# Fitting a helical minibinder to ZapA

The site considered here, on the cell division protein ZapA from an unclassified Synechococcus, poses a problem of mixed chemistry. It is a helical stretch of alanine, leucine and valine with glutamates at both ends. An 81-residue minibinder has to cover the nonpolar middle while accommodating the charges around it. All structures and outcomes below come from computation, not from measurements of binding.

Target sequence: MGSKVVCRPAGRAEAVQLGLTERELTELAQKSVQLILSPREGDSEALIQYKSSAEFRAGVHLACAAMVLVLAENNERLSQQLQATLQNLSAAVETPSEKAAGS

Starting binder: SRKDRLRLAARERAARKLKSFLGQSQGLRRLAAEQAAGGSEEAEERERNVNAMLDEAERLYPQFIREELRRVEEEIERELA

Folding the sequences together gives this model.
Amino acid sequence: MGSKVVCRPAGRAEAVQLGLTERELTELAQKSVQLILSPREGDSEALIQYKSSAEFRAGVHLACAAMVLVLAENNERLSQQLQATLQNLSAAVETPSEKAAGS
Amino acid sequence: SRKDRLRLAARERAARKLKSFLGQSQGLRRLAAEQAAGGSEEAEERERNVNAMLDEAERLYPQFIREELRRVEEEIERELA
Repeated sequence: MGSKVVCRPAGRAEAVQLGLTERELTELAQKSVQLILSPREGDSEALIQYKSSAEFRAGVHLACAAMVLVLAENNERLSQQLQATLQNLSAAVETPSEKAAGS
Repeated sequence: SRKDRLRLAARERAARKLKSFLGQSQGLRRLAAEQAAGGSEEAEERERNVNAMLDEAERLYPQFIREELRRVEEEIERELA
């Protein structure tokens, strides 16, 4: 176990935040759902009816759920790749005070 | 009869659409659970939020299917009037 390989705690070994946090991602996704589903000025009557349809709304929720998972996975993998790269660089230099434990 | 064939075709099409939709939703639930299996608190919160969105989608899509079947039945009945 140990702290994350990049140490962490909390302490000064905390991982670098890349991209949106999960909370921010979820909030943006919900805001986007509401924006997409809301009538807009200039929408035709047919478009307003389609936006209110169960088919469209179900599809929007499904698509947004998928995108949340994709973006979160991508952010997590980028963070892990960055951490691994930094650890490899630190090991190659062998500079103790600069190992991923740095804040 | 011709009407019975039309009803059967509509029901089979609706069943295929519903099965496909639910399969996609189930696939996303599985992916969310897989991401959360590592025990990360963030990934578990993400799973809950994703499942909430999928719950809403799964509530809505069968409504659409039922409404579509009702409209098709009305059209079938109208052709005899």

Target residues are always marked as ZapA's; all other residues, and all substitutions, belong to the binder. Each step is compared with the reference, the best design so far.

## Step 1

In the binder's second helix, Asn49 hydrogen-bonds to ZapA Thr26, and Val50 rests against ZapA Val68 and Leu69. What do N49L and V50F do?

Prediction: The pair is predicted to be severely damaging, and no reliable complex emerges. Leucine cannot make the side-chain hydrogen bond, and phenylalanine may be too bulky; either could be responsible.

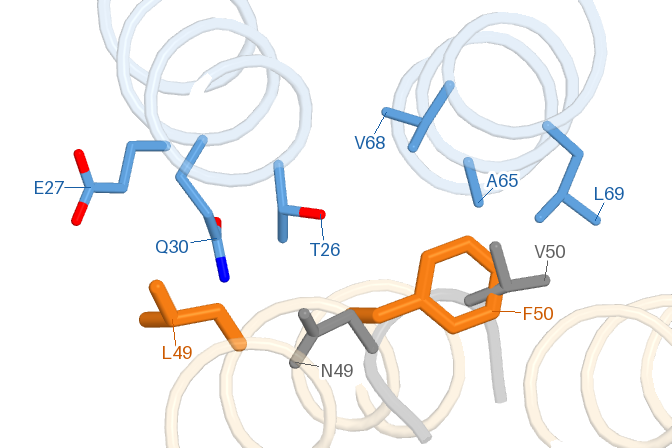
V50F and N49L near ZapA Thr26, Val68 and Leu69, with old side chains gray, new ones orange and target residues blue. These views use one predicted model apiece and draw its polar contacts as dashes; a bond that most other predictions lack is treated as absent in the text.

## Step 2

Gln35, in the first helix, hydrogen-bonds to the backbone of ZapA Leu69. Arg46 pairs with ZapA Glu22 and lies across ZapA Val68, Leu69 and Ala72, while Ala43 has no steady contact. How do Q35I, A43N and R46K fare?

Prediction: The variant ranks far lower, its placement uncertain. Isoleucine gives up a hydrogen bond, and lysine, though still positive, may not replace arginine's broad guanidinium group.

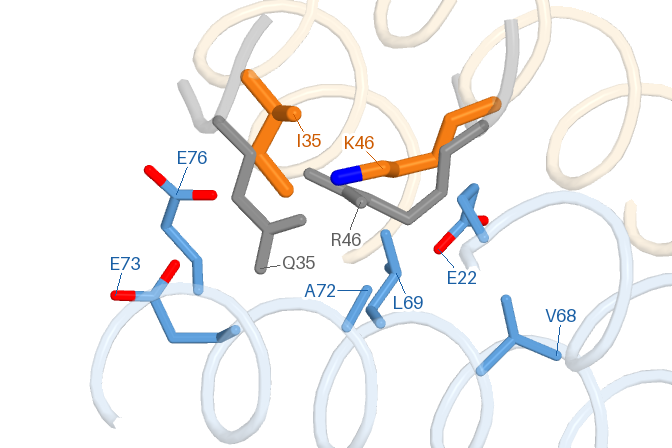
R46K and Q35I with ZapA Glu22, Leu69 and Ala72.

## Step 3

Glu42 touches ZapA Glu22, and Val50 covers ZapA Val68 and Leu69. What follows from E42G and V50E?

Prediction: The predicted effect is strongly negative, leaving no dependable binding mode. Burying a carboxylate against hydrocarbon is probably costly, and glycine may also loosen the helix.

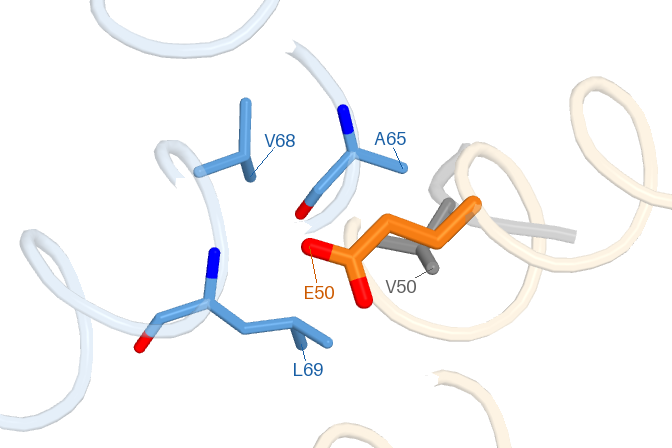
V50E, overlaid on the earlier design's pose, with ZapA Ala65, Val68 and Leu69.

## Step 4

Lys19 has no lasting contact, whereas Gln35 bonds to the backbone of ZapA Leu69. What about K19N with Q35E?

Prediction: The pair is predicted to be tolerated, without displacing the reference. Asn19 stays off the target, Glu35 sits near the like charges of ZapA Glu73 and Glu76, and Ala32 leaves ZapA Leu69. The glutamine's hydrogen bond therefore seems dispensable.

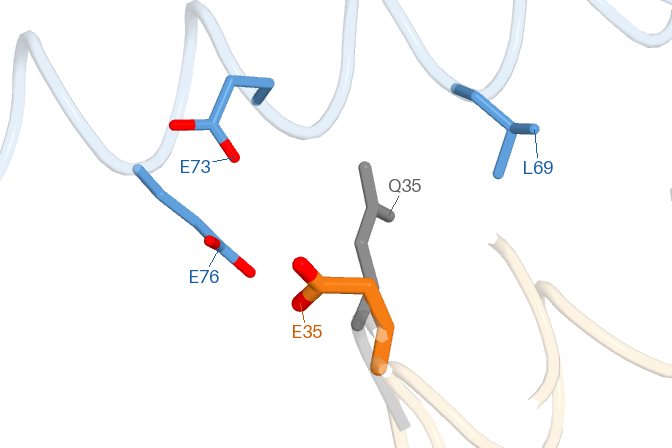
Q35E with ZapA Leu69, Glu73 and Glu76.

## Step 5

Glu42 lies against ZapA Glu22; at the other end of the site, Phe64 covers ZapA Ala54 and Glu55. What do E42Q and F64M change?

Prediction: The variant is predicted to bind better and becomes the reference. Both new residues keep those contacts. Lys17 gains a salt bridge to ZapA Glu55, Arg59 is no longer close to ZapA Arg57, and Ala57 replaces Leu54 against ZapA Leu62. Removing an acid beside an acid may help, as may methionine's flexibility, but their shares are unknown.

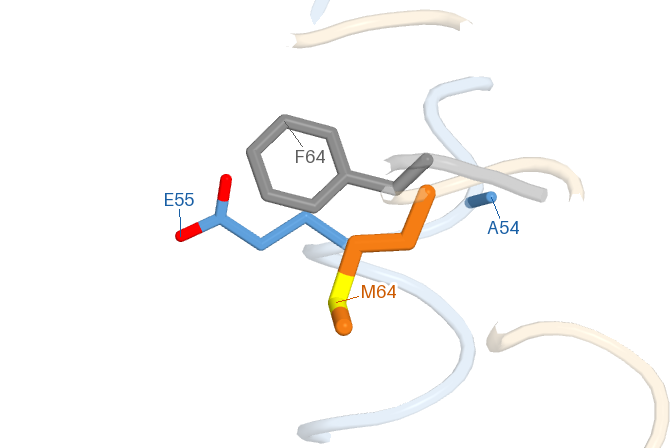
F64M with ZapA Ala54 and Glu55.

## Step 6

Gln35 still bonds to the backbone of ZapA Leu69, and Glu44 has no regular partner on the target. How do Q35R and E44R compare?

Prediction: They rank far lower, with no trustworthy arrangement of the chains. The contacts do not explain this, and neither arginine can be blamed individually.

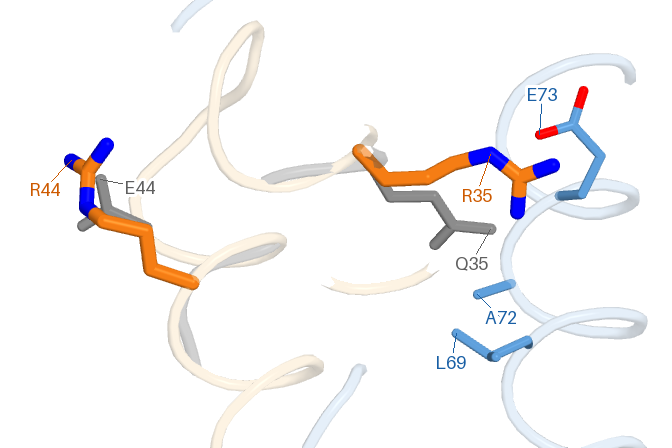
Q35R and E44R with ZapA Leu69, Ala72 and Glu73.

## Step 7

Leu31 and Gln35 both meet ZapA Leu69, and Tyr61 sits on ZapA Ala58. What comes of L31M, Q35R and Y61F?

Prediction: The trio is predicted to be advantageous and is carried forward. Arg35 forms a salt bridge with ZapA Glu73, Phe61 stays on ZapA Ala58, and Phe21 reaches ZapA Glu55. Met31 only grazes ZapA Leu69, and Ala32 loses it. The new charge pair is a plausible contributor, and the drop in step 6 now seems tied to E44R or that combination.

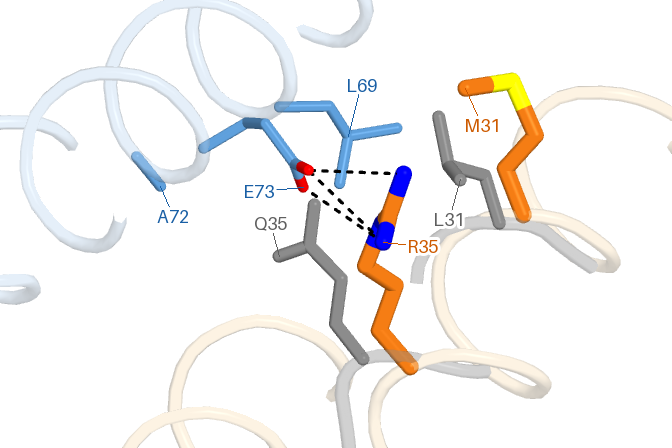
Q35R and L31M with ZapA Leu69, Ala72 and Glu73.

## Step 8

Ala57 fits against ZapA Ala58 and Leu62, while Leu60 spans ZapA Ala54, Arg57 and Ala58. What is the effect of A57L and L60Q?

Prediction: The variant is predicted to bind far worse and cannot be placed with confidence. Leucine may overfill the alanine's space, while glutamine brings a polar amide to a largely nonpolar contact.

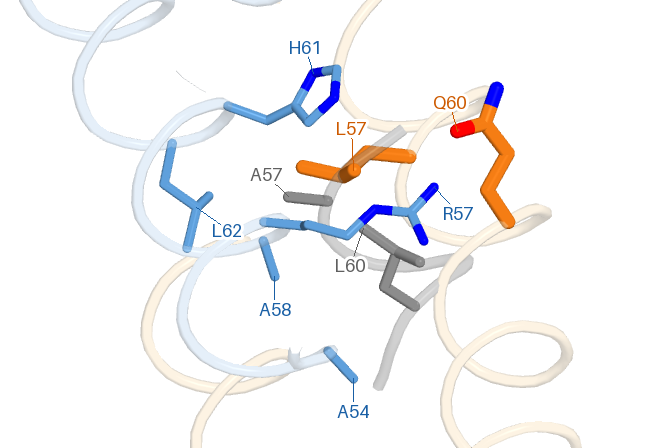
A57L and L60Q with ZapA Ala54, Arg57, Ala58 and Leu62.

## Step 9

Met31 skims ZapA Leu69, and Met64 covers ZapA Ala54 and Glu55. Glu67 touches ZapA Ser53 and hydrogen-bonds to the backbone of ZapA Ala54. What about M31R, M64R and E67F?

Prediction: The predicted effect is strongly negative, and the complex is unresolved. Phenylalanine cannot reproduce the glutamate's bond, and the arginines may suit their nonpolar neighbors poorly.

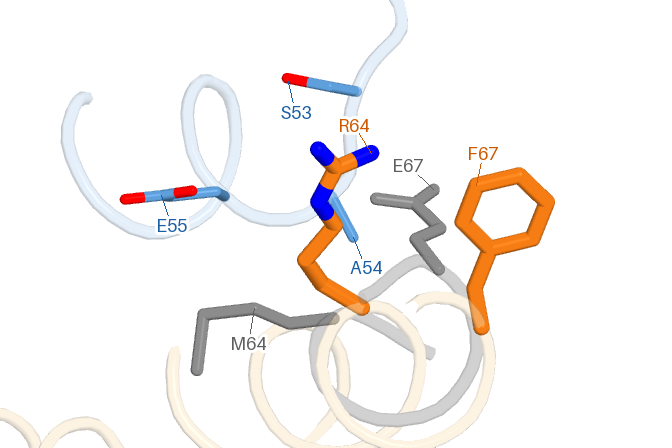
M64R and E67F with ZapA Ser53, Ala54 and Glu55.

## Step 10

Arg35 pairs with ZapA Glu73, Met64 meets ZapA Ala54 and Glu55, and Arg66 has no steady contact. Where do R35Q, M64F and R66E rank?

Prediction: They rank far lower. Gln35 and Phe64 resume their starting contacts and Glu66 stays clear, but the bridge to ZapA Glu73 disappears, and Lys17 and Phe21 both lose ZapA Glu55. Losing salt bridges at both ends may account for the fall.

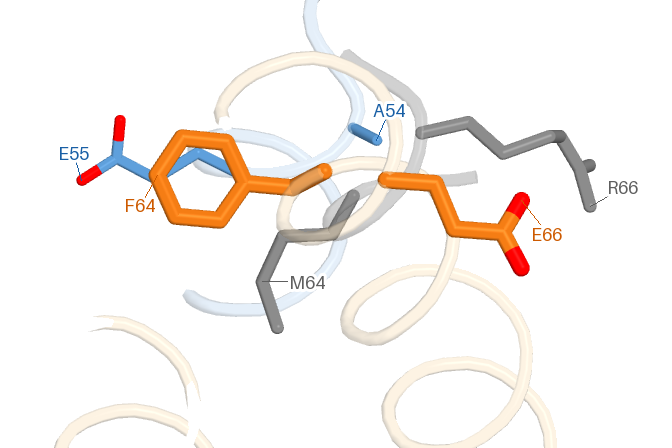
M64F and R66E with ZapA Ala54 and Glu55.

## Step 11

Phe21 touches ZapA Glu55, Ala58 and Leu62, sharing the last with Gln24. Met53 lies on ZapA Cys64, Ala65 and Val68. What do F21R, Q24L and M53Y do?

Prediction: They are predicted to be tolerated, and the reference stands. Arg21 bonds to the backbone of ZapA Glu55, which also gains a salt bridge from Arg71. Leu24 keeps ZapA Leu62, and Tyr53 trades ZapA Val68 for ZapA His61. These positions appear adaptable, though gains and losses could be canceling.

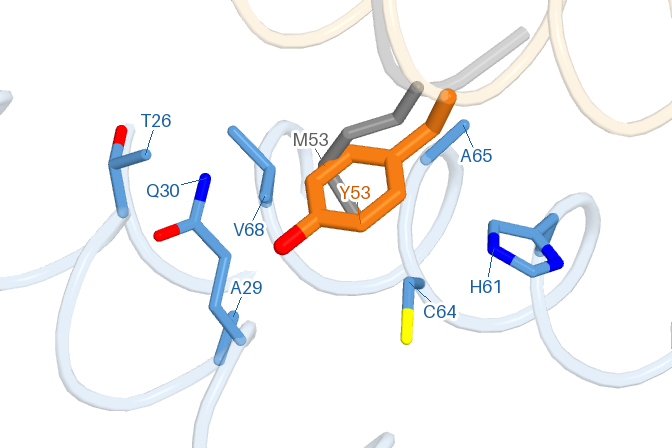
M53Y with ZapA His61, Cys64, Ala65 and Val68.

## Step 12

In the reference, Gln42 hydrogen-bonds to ZapA Gln17, Glu45 touches ZapA Glu22, and Leu60 covers ZapA Ala54, Arg57 and Ala58. How do Q42V, E45Q and L60V fare?

Prediction: The set is predicted to be highly damaging, with no convincing complex. Valine cannot supply the hydrogen bond at 42, may fall short at 60, and generally favors helices less.

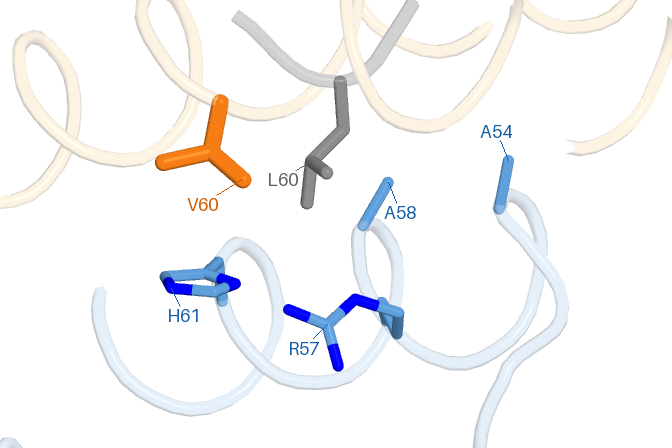
L60V with ZapA Ala54, Arg57, Ala58 and His61.

## Step 13

Met64 and Glu67 both contact ZapA Ala54, the glutamate bonding to its backbone. What follows from M64H and E67S?

Prediction: The variant is predicted to bind much worse. His64 retains the methionine's contacts, but Ser67, probably too short, loses the target. Lys17 and Phe21 part from ZapA Glu55, and Arg59 approaches the like charge of ZapA Arg57, suggesting a wider disturbance at this end.

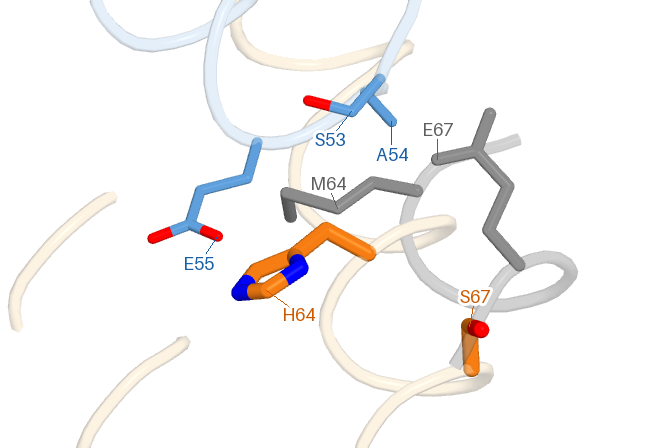
M64H and E67S with ZapA Ser53, Ala54 and Glu55.

## Step 14

Ser25 brushes ZapA Leu62, Leu60 lies over ZapA Ala54, Arg57 and Ala58, and Glu67 holds the backbone of ZapA Ala54. What about S25V, L60Y and E67K?

Prediction: The design ranks far lower, with its position on ZapA in doubt. Tyrosine may crowd the leucine's patch, and lysine cannot accept a hydrogen bond as glutamate can.

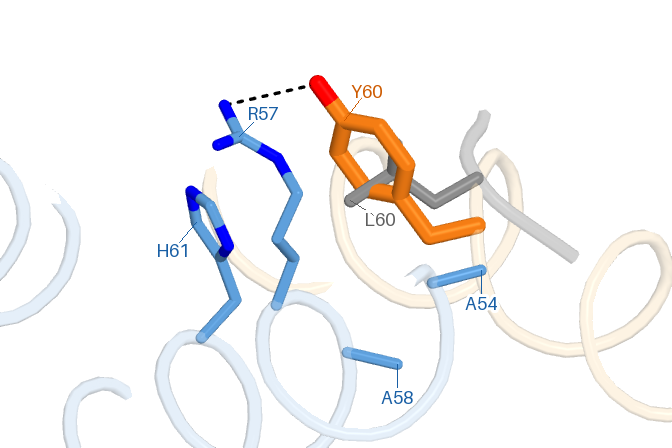
L60Y with ZapA Ala54, Arg57, Ala58 and His61.

## Step 15

Gln63 rests on ZapA Ala54, one helical turn from the backbone-bonding Glu67. What do Q63H and E67P bring?

Prediction: The predicted effect is large and negative. His63 scarcely reaches ZapA Ala54, which Leu60 also loses; Pro67 has no steady contact, and Gln24 leaves ZapA Leu62. Besides removing the hydrogen bond, proline probably distorts the helix.

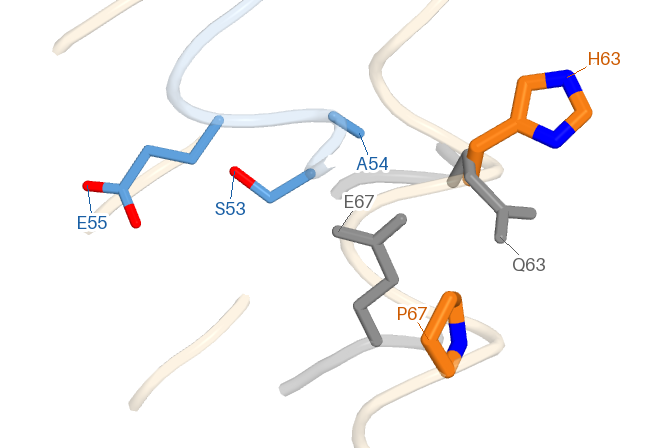
E67P and Q63H with ZapA Ser53, Ala54 and Glu55.

## Step 16

Asn49 bonds to ZapA Thr26, and Ala57 nestles against ZapA Ala58 and Leu62. How do N49H and A57V compare?

Prediction: They are predicted to be very damaging, and no clear docking remains. Both enlarge a side chain, so crowding is plausible, consistent with steps 1 and 8, although neither position is tested alone.

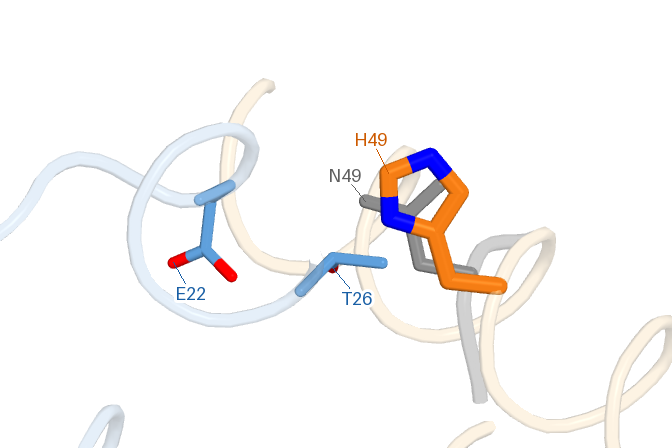
N49H, overlaid on the earlier design's pose, with ZapA Glu22 and Thr26.

## Step 17

On the first helix, Gln24 meets ZapA Leu62 and Leu28 meets ZapA Ala66. What comes of Q24N and L28M?

Prediction: The variant ranks about level and is not kept. Met28 spreads over ZapA Leu62, Ala65, Ala66 and Leu69, but Asn24 hardly reaches ZapA Leu62, and Phe21 loses ZapA Glu55. The changes may offset one another.

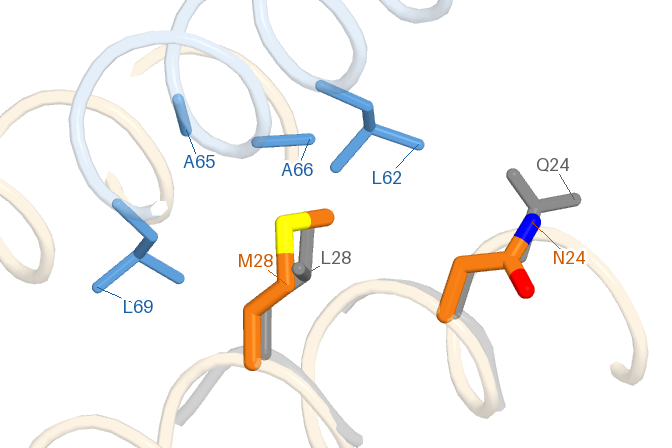
L28M and Q24N with ZapA Leu62, Ala65, Ala66 and Leu69.

## Step 18

Gln42 bonds to ZapA Gln17, and Met53 covers ZapA Cys64, Ala65 and Val68. What is the effect of Q42R and M53I?

Prediction: The predicted effect is positive, making this the reference. Arg42 lies along ZapA Gln17 and forms a salt bridge with ZapA Glu22. Ile53 contacts ZapA His61, Cys64 and Ala65, while Ala57 loses ZapA Ala58. Charge complementarity is a likely contributor, though isoleucine's fit may also matter.

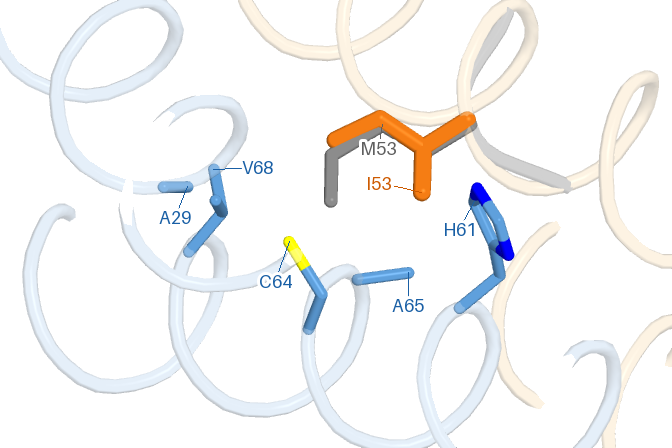
M53I with ZapA His61, Cys64, Ala65 and Val68.

## Step 19

Phe21 touches ZapA Glu55, Ala58 and Leu62; Ile53 touches ZapA His61, Cys64 and Ala65; Gln63 touches ZapA Ala54. Where do F21D, I53M and Q63G rank?

Prediction: They rank about the same, leaving the reference in place. Asp21 keeps only ZapA Leu62, which Gln24 loses. Met53 meets ZapA Ala29, Cys64 and Ala65, and Gly63 makes little contact. ZapA Glu55 gains a backbone hydrogen bond with Glu67 and a salt bridge with Arg71, which may compensate.

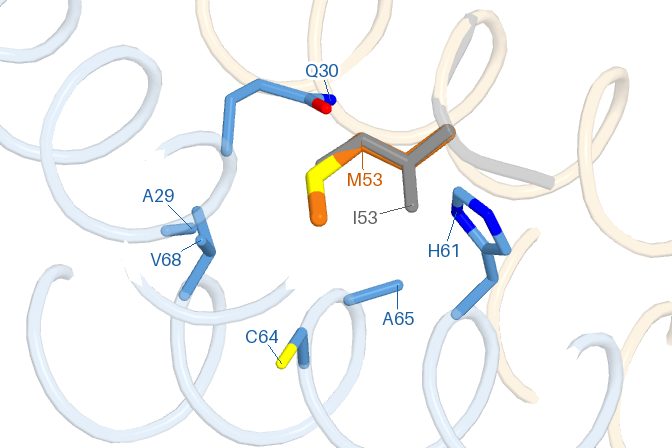
I53M with ZapA Ala29, His61, Cys64 and Ala65.

## What ZapA wants from a binder

The best design comes from step 18 and ranks far higher than the start. Its net substitutions are L31M, Q35R, E42R, M53I, Y61F and F64M.

Final binder: SRKDRLRLAARERAARKLKSFLGQSQGLRRMAAERAAGGSERAEERERNVNAILDEAERLFPQMIREELRRVEEEIERELA

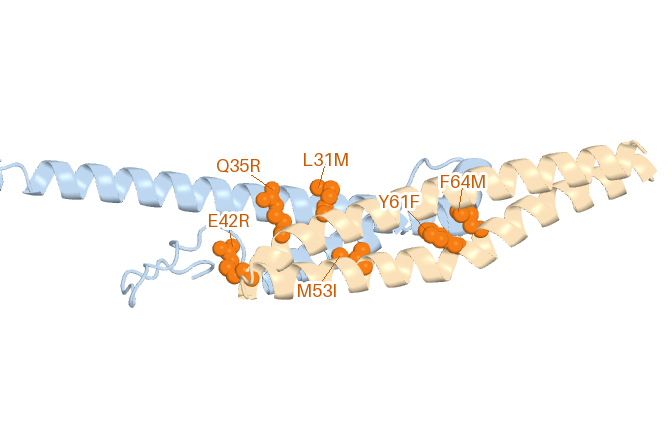
The final complex, with ZapA pale blue, the binder pale orange and side chains that differ from the start as orange spheres.

Because substitutions come in groups, each positional preference is an inference. Across the middle of the site, the predictions favor nonpolar side chains of matched size: Val50 on ZapA Val68 and Leu69, a small Ala57 against ZapA Leu62, and Leu60, Phe61 and Met64 over the patch around ZapA Ala54 and Ala58. Positions 21, 24, 28 and 53 accept more variety.

At the acidic ends, they favor well-placed positive charges: Arg35 for ZapA Glu73, Arg42 for ZapA Glu22, Arg46 for ZapA Glu22 and Glu76, and Lys17 for ZapA Glu55. They also favor keeping the hydrogen bonds from Asn49 to ZapA Thr26 and from Glu67 to the backbone of ZapA Ala54.

The predictions weigh against bulk or charge at 50, larger residues at 49 and 57, replacing Leu60 or Glu67, and adding arginine indiscriminately.